The starting design is a 70-residue minibinder whose two helices rest against a helical face of a DUF7768 domain-containing protein from Gammaproteobacteria, while the long, proline-rich loop between them drapes over neighboring target loops.

Target: MQTKLIYVAGPYRGVTQEAIKLNIAVAKQVGKLVAQKGWMPVIPHLNTCEFELIAPELKDEFWLEGTMELMRRCWAVVLCPGWQNSSGTLAEIKEAKRLNLTVYETEHHVPKLEALWS

Starting design: QDFFDVDSADADELIRRAMENFFRYLRAGGPPPPPPGPPPSDPPDDARDPEKALNTILAARRFFERLRNQ

Predicted structure:
């Protein structure tokens, strides 16, 4: 079975809302670059952004476990710049390695999807 | 395409604002903690480490600068 999904992992939280918006912008750009190679990007930064404001009753565990499950269903993981400073991204890398998911440290290393189908 | 584009000018403004707020944070002894919530992957404690916070912003700046020069 051919999986068309790549999970975009990277920092989300910041000291201020502007830092959070910057992290989202980075993840969005990485997702665009992956999409241009034919993959469907799974970008948790866009999927669950601002839910801390509209569903504050749900614990962080709910969101972290849910986004981890999204990652497990992807073909590979691609890391955003700054990933080394993100405890959550480091935990995702550990889980990805446990599952033998490929982890690309930069979007540049992600192959074009069409090259894998030939 | 521009549907998913982060315009270079928009990225520069976000970086500028993030840097300004970071140095305001340092000078004031730190802003209030960010609200709790559904981060895709991060606990709040990463955001409060000044070195991690700065390095994340600088990594984003280097990333967008690299894309601009390609």
């Amino acid at each position: 079975m051919q999986t068309k999904l790549i999970y975009v992992a990277g920092p989300y939280r910041g000291v201020t809302q502007e830092a959070i918006k910057l992290n989202i912008a980075v993840a969005k750009q990485v997702g665009k670059l992956v999409a241009q190679k034919g993959w469907m990007p799974v970008i948790p930064h866009l999927n669950t952004c601002e839910f801390e404001l509209i569903a504050p009753e749900l614990k962080d565990e709910f969101w972290l476990e849910g986004t981890m499950e999204l990652m497990r269903r992807c073909w590979a993981v691609v890391l955003c710049p700054g990933w080394q400073n993100s405890s959550g991204t480091l935990a995702e890398i550990k889980e990805a390695k446990r599952l033998n998911l490929t982890v690309y440290e930069t979007e540049h290393h992600v192959p074009k999807l069409e090259a894998l189908w030939s | 395409q521009d549907f998913f584009d982060v315009d270079s000018a928009d990225a520069d403004e976000l970086i500028r604002r993030a840097m300004e707020n970071f140095f305001r944070y340092l000078r004031a002894g730190g802003p209030p903690p960010p609200p709790p919530g559904p981060p895709p992957s991060d606990p709040p404690d990463d955001a409060r480490d000044p070195e991690k916070a700065l390095n994340t912003i600088l990594a984003a700046r280097r990333f967008f600068e690299r894309l601009r020069n390609q």

Binder Leu14, Ile15, Ile57 and Ala60 surround target Leu22, and binder Phe63, Phe64 and Leu67 cover the target helix from Ala25 to Leu33. The binder's loop hydrogen-bonds around target Arg13 and Ser87. All structures and binding effects here are model predictions, so experiments might show something different.

Q1N+A18K+A53V is predicted to be strongly unfavorable for binding. Binder Ala18 grazes target Glu18, Ala19 and Leu22, binder Ala53 grazes target Val15, and binder Gln1 has no lasting partner. Larger side chains may crowd the two alanine sites, but the variant cannot be placed reliably, leaving the cause uncertain.

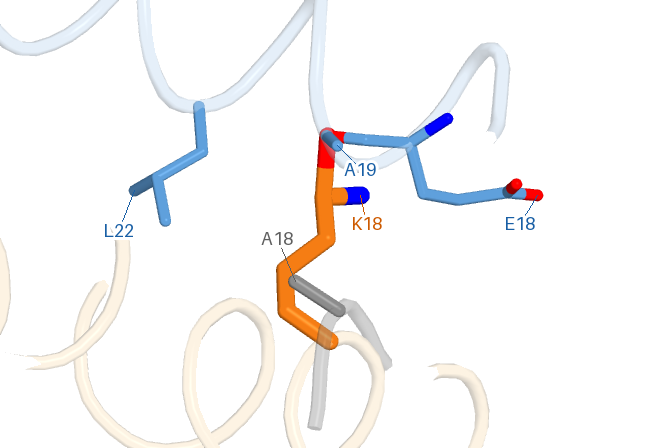
A18K beside target Glu18, Ala19 and Leu22, with the old side chain gray, the new one orange and target residues blue. Each close-up shows one of several predicted models, with close polar atoms joined by dashes; the text goes by what most predictions agree on, which may be fewer bonds.

If you make P31T+G37M in the starting design, predicted binding goes down. Binder Met37 lies against target Tyr12, Gln17 and Ile20 but gives up glycine's backbone hydrogen bond to Arg13, while binder Thr31 loses a faint contact with target Val15. The added packing apparently does not repay the disturbance to the loop.

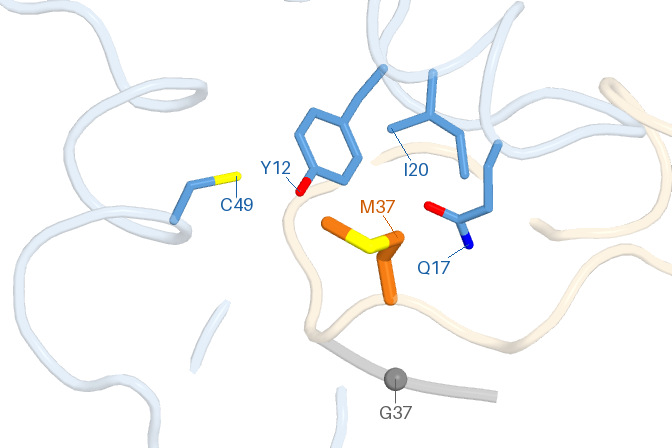
G37M near target Tyr12, Gln17 and Ile20, with the old binder overlaid on the new pose.

If G37A+S41T is applied instead, binding is expected to fall. Binder Ala37 loses the bond to target Arg13, and binder Thr41 loses serine's bonds to the backbone of target Gly10 and Gly88. Each mutation adds just a methyl group, perhaps enough to redirect the loop.

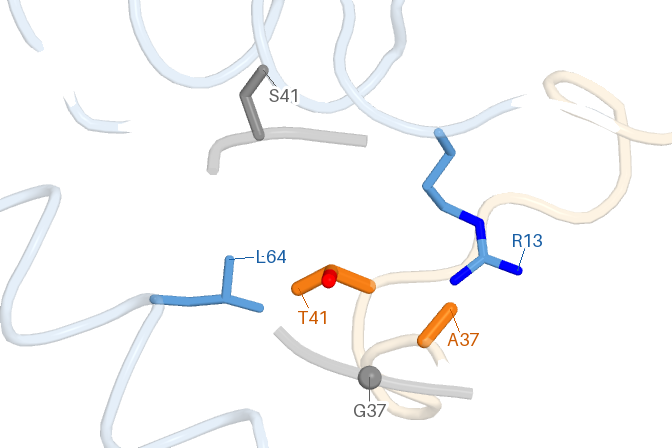
S41T and G37A near target Arg13 and Leu64, with the binders overlaid.

S41G+D42E+F63W is neutral for predicted binding. Binder Gly41 also sheds serine's bonds, but Glu42 preserves aspartate's bonds to target Tyr12, Arg13 and Ser86. Binder Trp63 retains the phenylalanine's packing and adds a hydrogen bond to target Glu107. Gains and losses may cancel, and the starting sequence remains the working design.

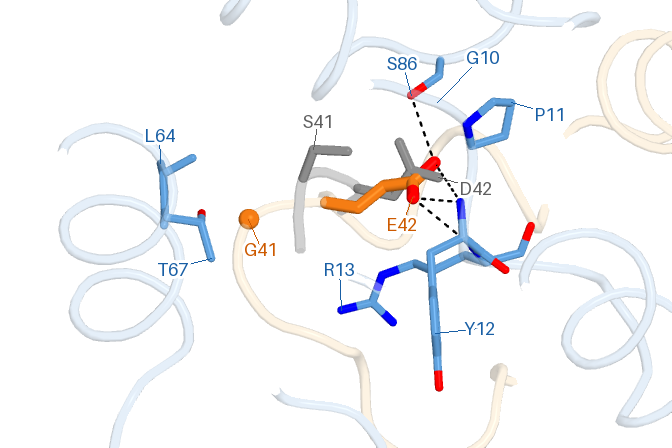
D42E and S41G with target Gly10, Tyr12, Arg13 and Ser86.

If you make P36G+P40G, modelled binding goes up, and this becomes the working design. Binder position 36 still skims target Arg13 and Glu52, while position 40 stops packing against target Tyr12 and Pro44. The contacts do not explain the gain; glycine's flexibility may relieve strain in the loop.

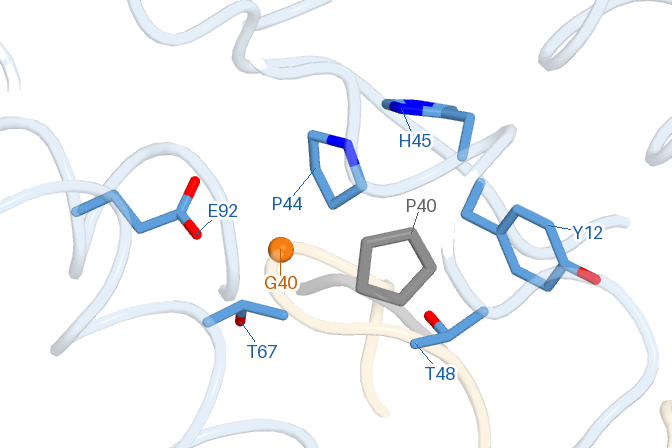
P40G with target Tyr12, Pro44 and Thr67.

If P35K+N55H is applied, binding is predicted to stay flat. Binder Lys35, like the proline, only brushes target Arg13 and Glu52. Binder His55 turns a marginal contact with target Asn85 into packing and a hydrogen bond, but binder Asp5 loses its salt bridge to target Lys32. Neither mutation is kept.

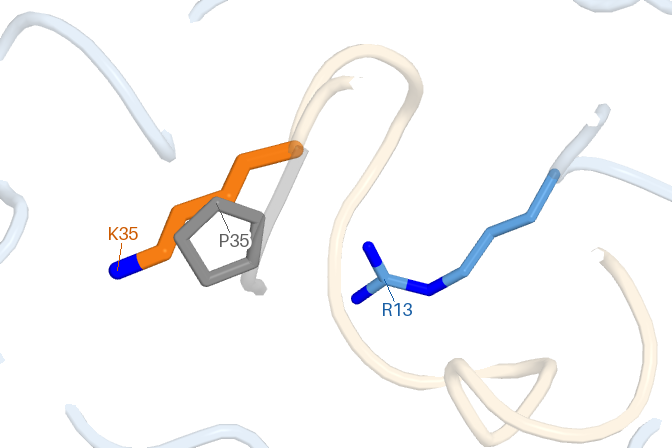
P35K near target Arg13, with the binders overlaid.

A60L+F64A is highly unfavorable for computed binding. Binder Leu60 extends its reach from target Leu22 to Val26 and Pro81, whereas binder Ala64 abandons the ring's contacts with target Ala25, Val26 and Gln29. Binder Phe63 and Leu67 also release target Leu33, suggesting a poorly seated second helix.

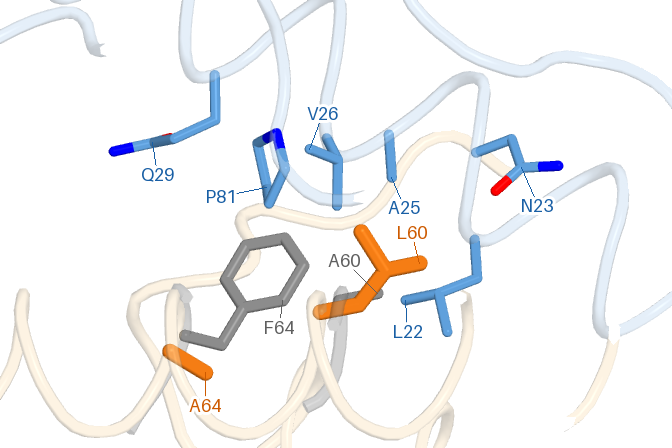
A60L and F64A with target Leu22, Ala25, Val26, Gln29 and Pro81.

If you make A47M+R66K, predicted binding stays put, as does the working design. Binder Met47 meets target Arg13 and Gly14 just as alanine does. Binder Lys66 keeps the positive charge but loses the salt bridge that arginine makes with target Glu107, so that bridge may be dispensable.

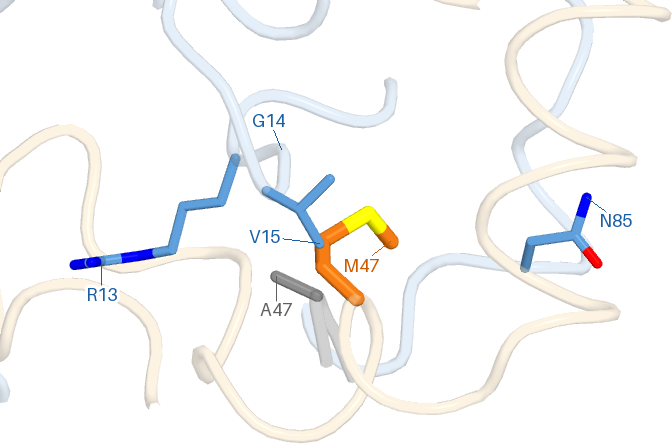
A47M with target Arg13, Gly14, Val15 and Asn85.

If Y25W+G37P is applied, binding is expected to rise, and both mutations carry forward. Binder Trp25 offers a broader ring to target Val15, the tyrosine's partner too. Binder Pro37 exchanges glancing contacts with target Arg13 and Glu52 for packing against Ile20. More nonpolar surface or a locally stiffer loop could help, but this step cannot separate them.

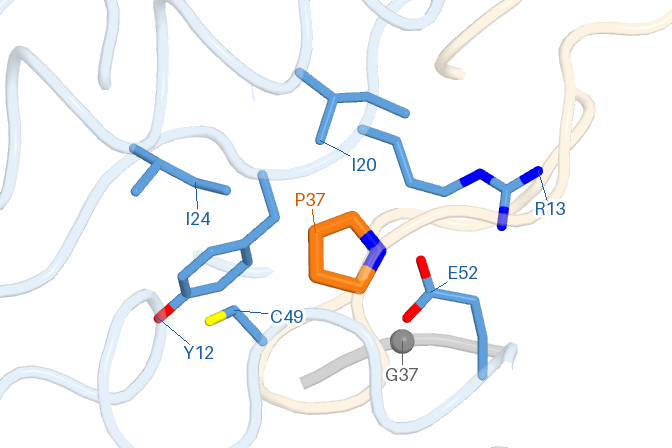
G37P with target Tyr12, Arg13, Ile20 and Glu52.

A18L+P44A+F64Y is predicted to be very unfavorable for binding. Binder Leu18 adds contacts with target Ala19 and Leu22, yet binder Asn21 comes away from target Thr16 and Glu18, as though leucine wedges the helices apart. Binder Tyr64 keeps target Val26 but loses Gln29, while binder Ala44 retains proline's contact with target Arg13.

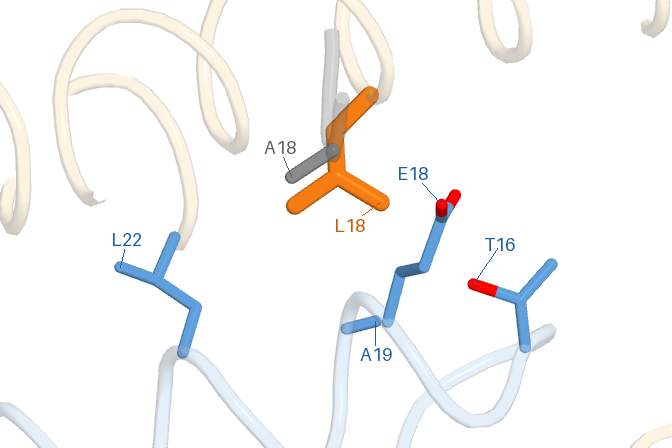
A18L with target Thr16, Glu18, Ala19 and Leu22.

If you make P34A+P35D+P44A, modelled binding drops steeply. Binder Pro34 rests on target Thr16 and Gln17, binder Pro35 skims target Gln17 and Glu52, and binder Pro44 meets target Arg13. None of their replacements holds a contact, and the binder shifts. Removing three prolines may leave the loop too slack.

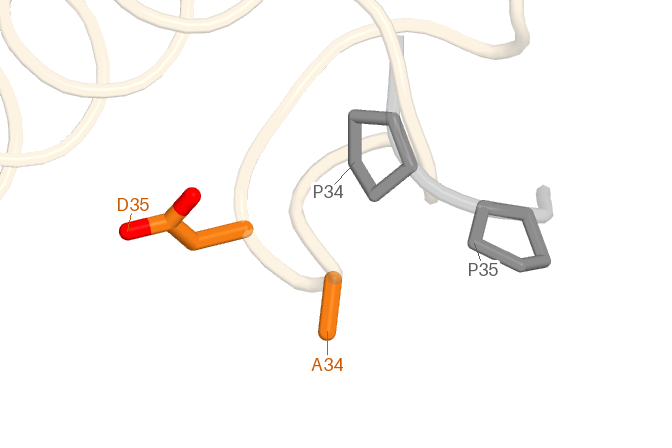
P34A and P35D with the binders overlaid and no target residue close enough to draw.

If F4E+P35Y is applied, predicted binding holds level. Binder position 4 stays peripheral, grazing target Lys28 instead of Lys32. Binder Tyr35 packs and hydrogen-bonds with target Gln17, which proline only skims, but such a bond may gain little over bonding to water. The working design is unchanged.

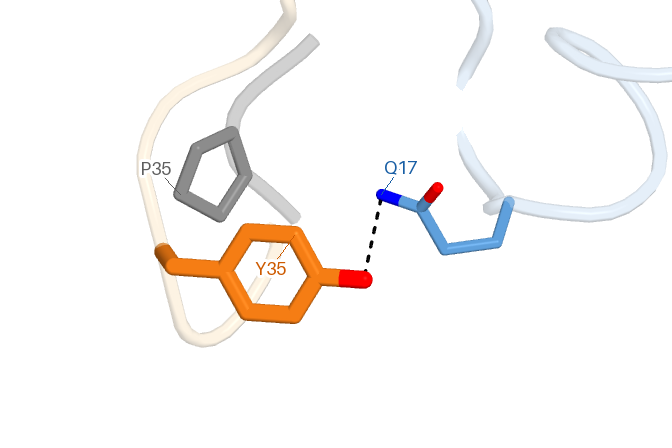
P35Y beside target Gln17, with the binders overlaid.

N21A+P35L+D49L is favorable for predicted binding and joins the working design. Binder Leu49 replaces an unengaged aspartate with a hydrophobic contact on target Val15. Binder Ala21 still fits against target Thr16 and Glu18, and binder Leu35 touches only lightly. Nearby, binder Arg24 gains a salt bridge to target Glu18 and binder Trp25 reaches target Thr16, possibly because alanine leaves more room. No single mutation can be credited.

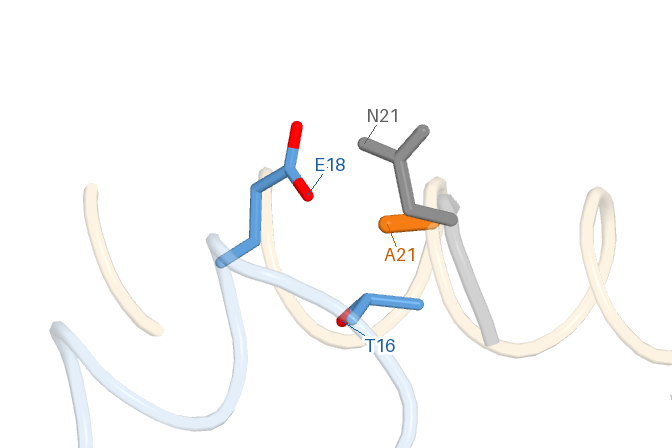
N21A with target Thr16 and Glu18.

If you make A18H+F64Y+L67Y, computed binding falls sharply, and no dependable pose emerges. In the working design, binder Ala18 sits against target Glu18 and Leu22, while binder Phe64 and Leu67 cover target Val26, Gln29 and Leu33. All three replacements are bulkier and more polar, which may suit these packed sites poorly.

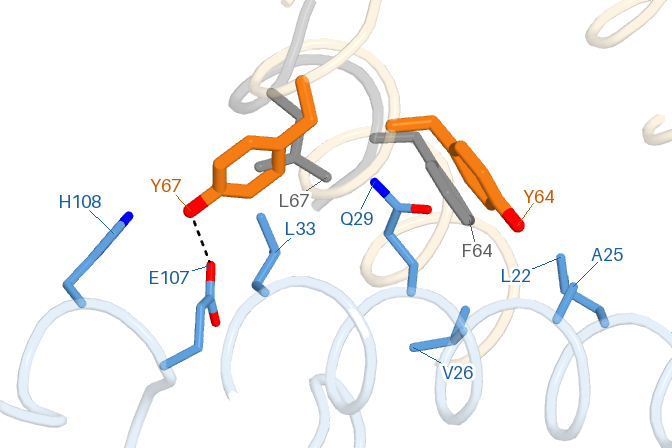
F64Y and L67Y with target Val26, Gln29 and Leu33.

If L26V+P39G+A60M is applied, binding is expected to stay flat. Binder Met60 reaches beyond target Leu22 to Pro11, Asn23, Val26 and Pro81, while binder Gly39 loosens proline's contact with target Thr67. Binder position 26 remains off the interface. There seems to be room for methionine, but the set is not adopted.

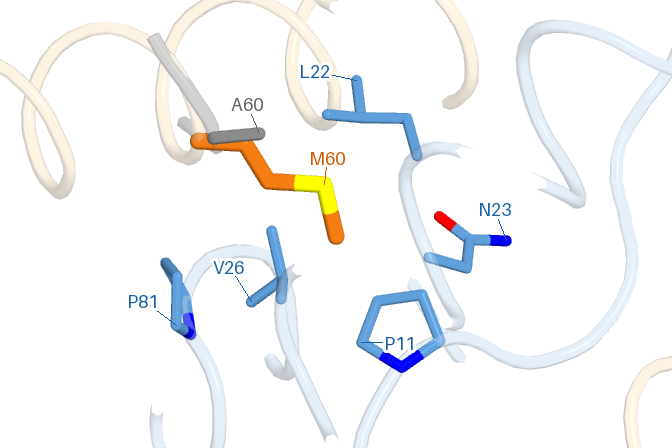
A60M with target Pro11, Leu22, Asn23, Val26 and Pro81.

I15V+P39G+N69R is neutral for modelled binding and is also left out. Binder Val15, though shorter than isoleucine, still reaches target Leu22, and binder position 69 has no lasting partner either way. Binder Gly39 again gives up packing against target Thr67, perhaps offset by new loop contacts with target Ile20 and Glu52.

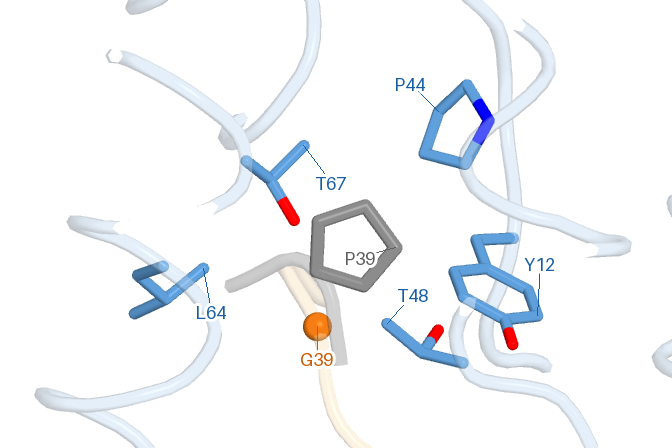
P39G with target Tyr12, Leu64 and Thr67.

If you make G36P+P37G+G40P, predicted binding goes down steeply. Restoring these starting residues removes the backbone hydrogen bonds from binder Gly36 and Pro37 to target Arg13, along with the proline's packing against target Tyr12 and Glu52. All three positions disengage, suggesting that the order of flexible and rigid residues sets the loop's path.

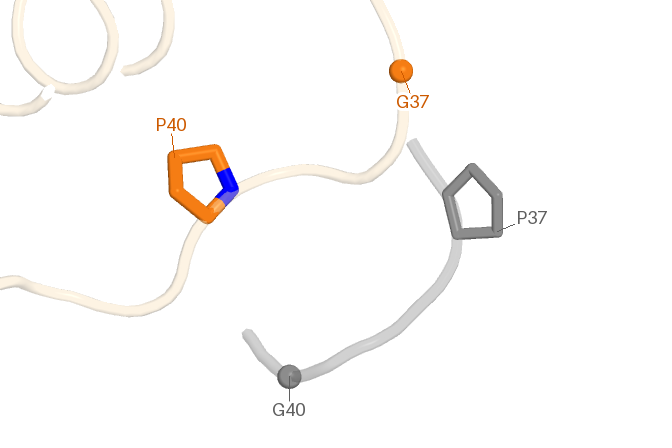
P37G and G40P with the binders overlaid and no target residue near enough to draw.

The best design overall carries N21A+Y25W+P35L+P36G+G37P+P40G+D49L. It is predicted to bind far better than the start, with a confidently modelled interface.

Final design: QDFFDVDSADADELIRRAMEAFFRWLRAGGPPPPLGPPPGSDPPDDARLPEKALNTILAARRFFERLRNQ

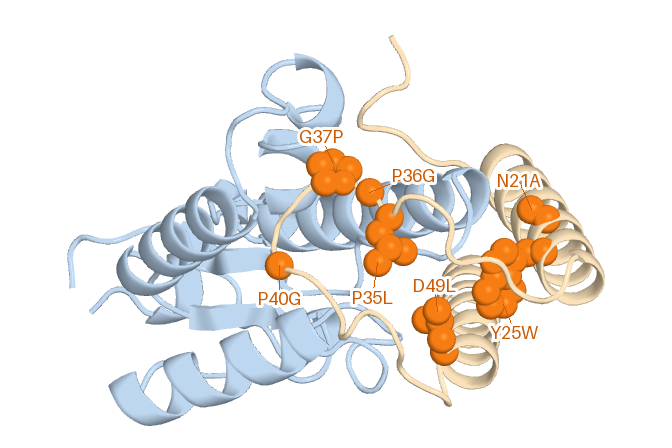
The final complex, with the target pale blue, the binder pale orange and side chains that differ from the start as orange spheres.

The predictions favor a binder that covers the target helix with nonpolar side chains: binder Ile15, Ala18, Ile57 and Ala60 around target Leu22, and binder Phe63, Phe64 and Leu67 across target Val26 to Leu33. Binder Val15, Met60 and Trp63 each appear tolerated within neutral combinations. Target Val15 suits hydrophobic partners such as binder Trp25 and Leu49, with a small residue at binder position 21. Binder Asp5, Arg24 and Arg66 supply complementary charges to target Lys32, Glu18 and Glu107.

In the binder's loop, the predictions favor Gly36, Pro37 and Gly40, an arrangement that presents backbone to target Arg13. They argue against enlarging binder Ala18, replacing Phe64 with alanine or tyrosine, or removing Pro34, Pro35 and Pro44 together, although each warning rests on combined mutations. Added contacts offer little predicted benefit when established helix packing or loop bonds are lost along with them.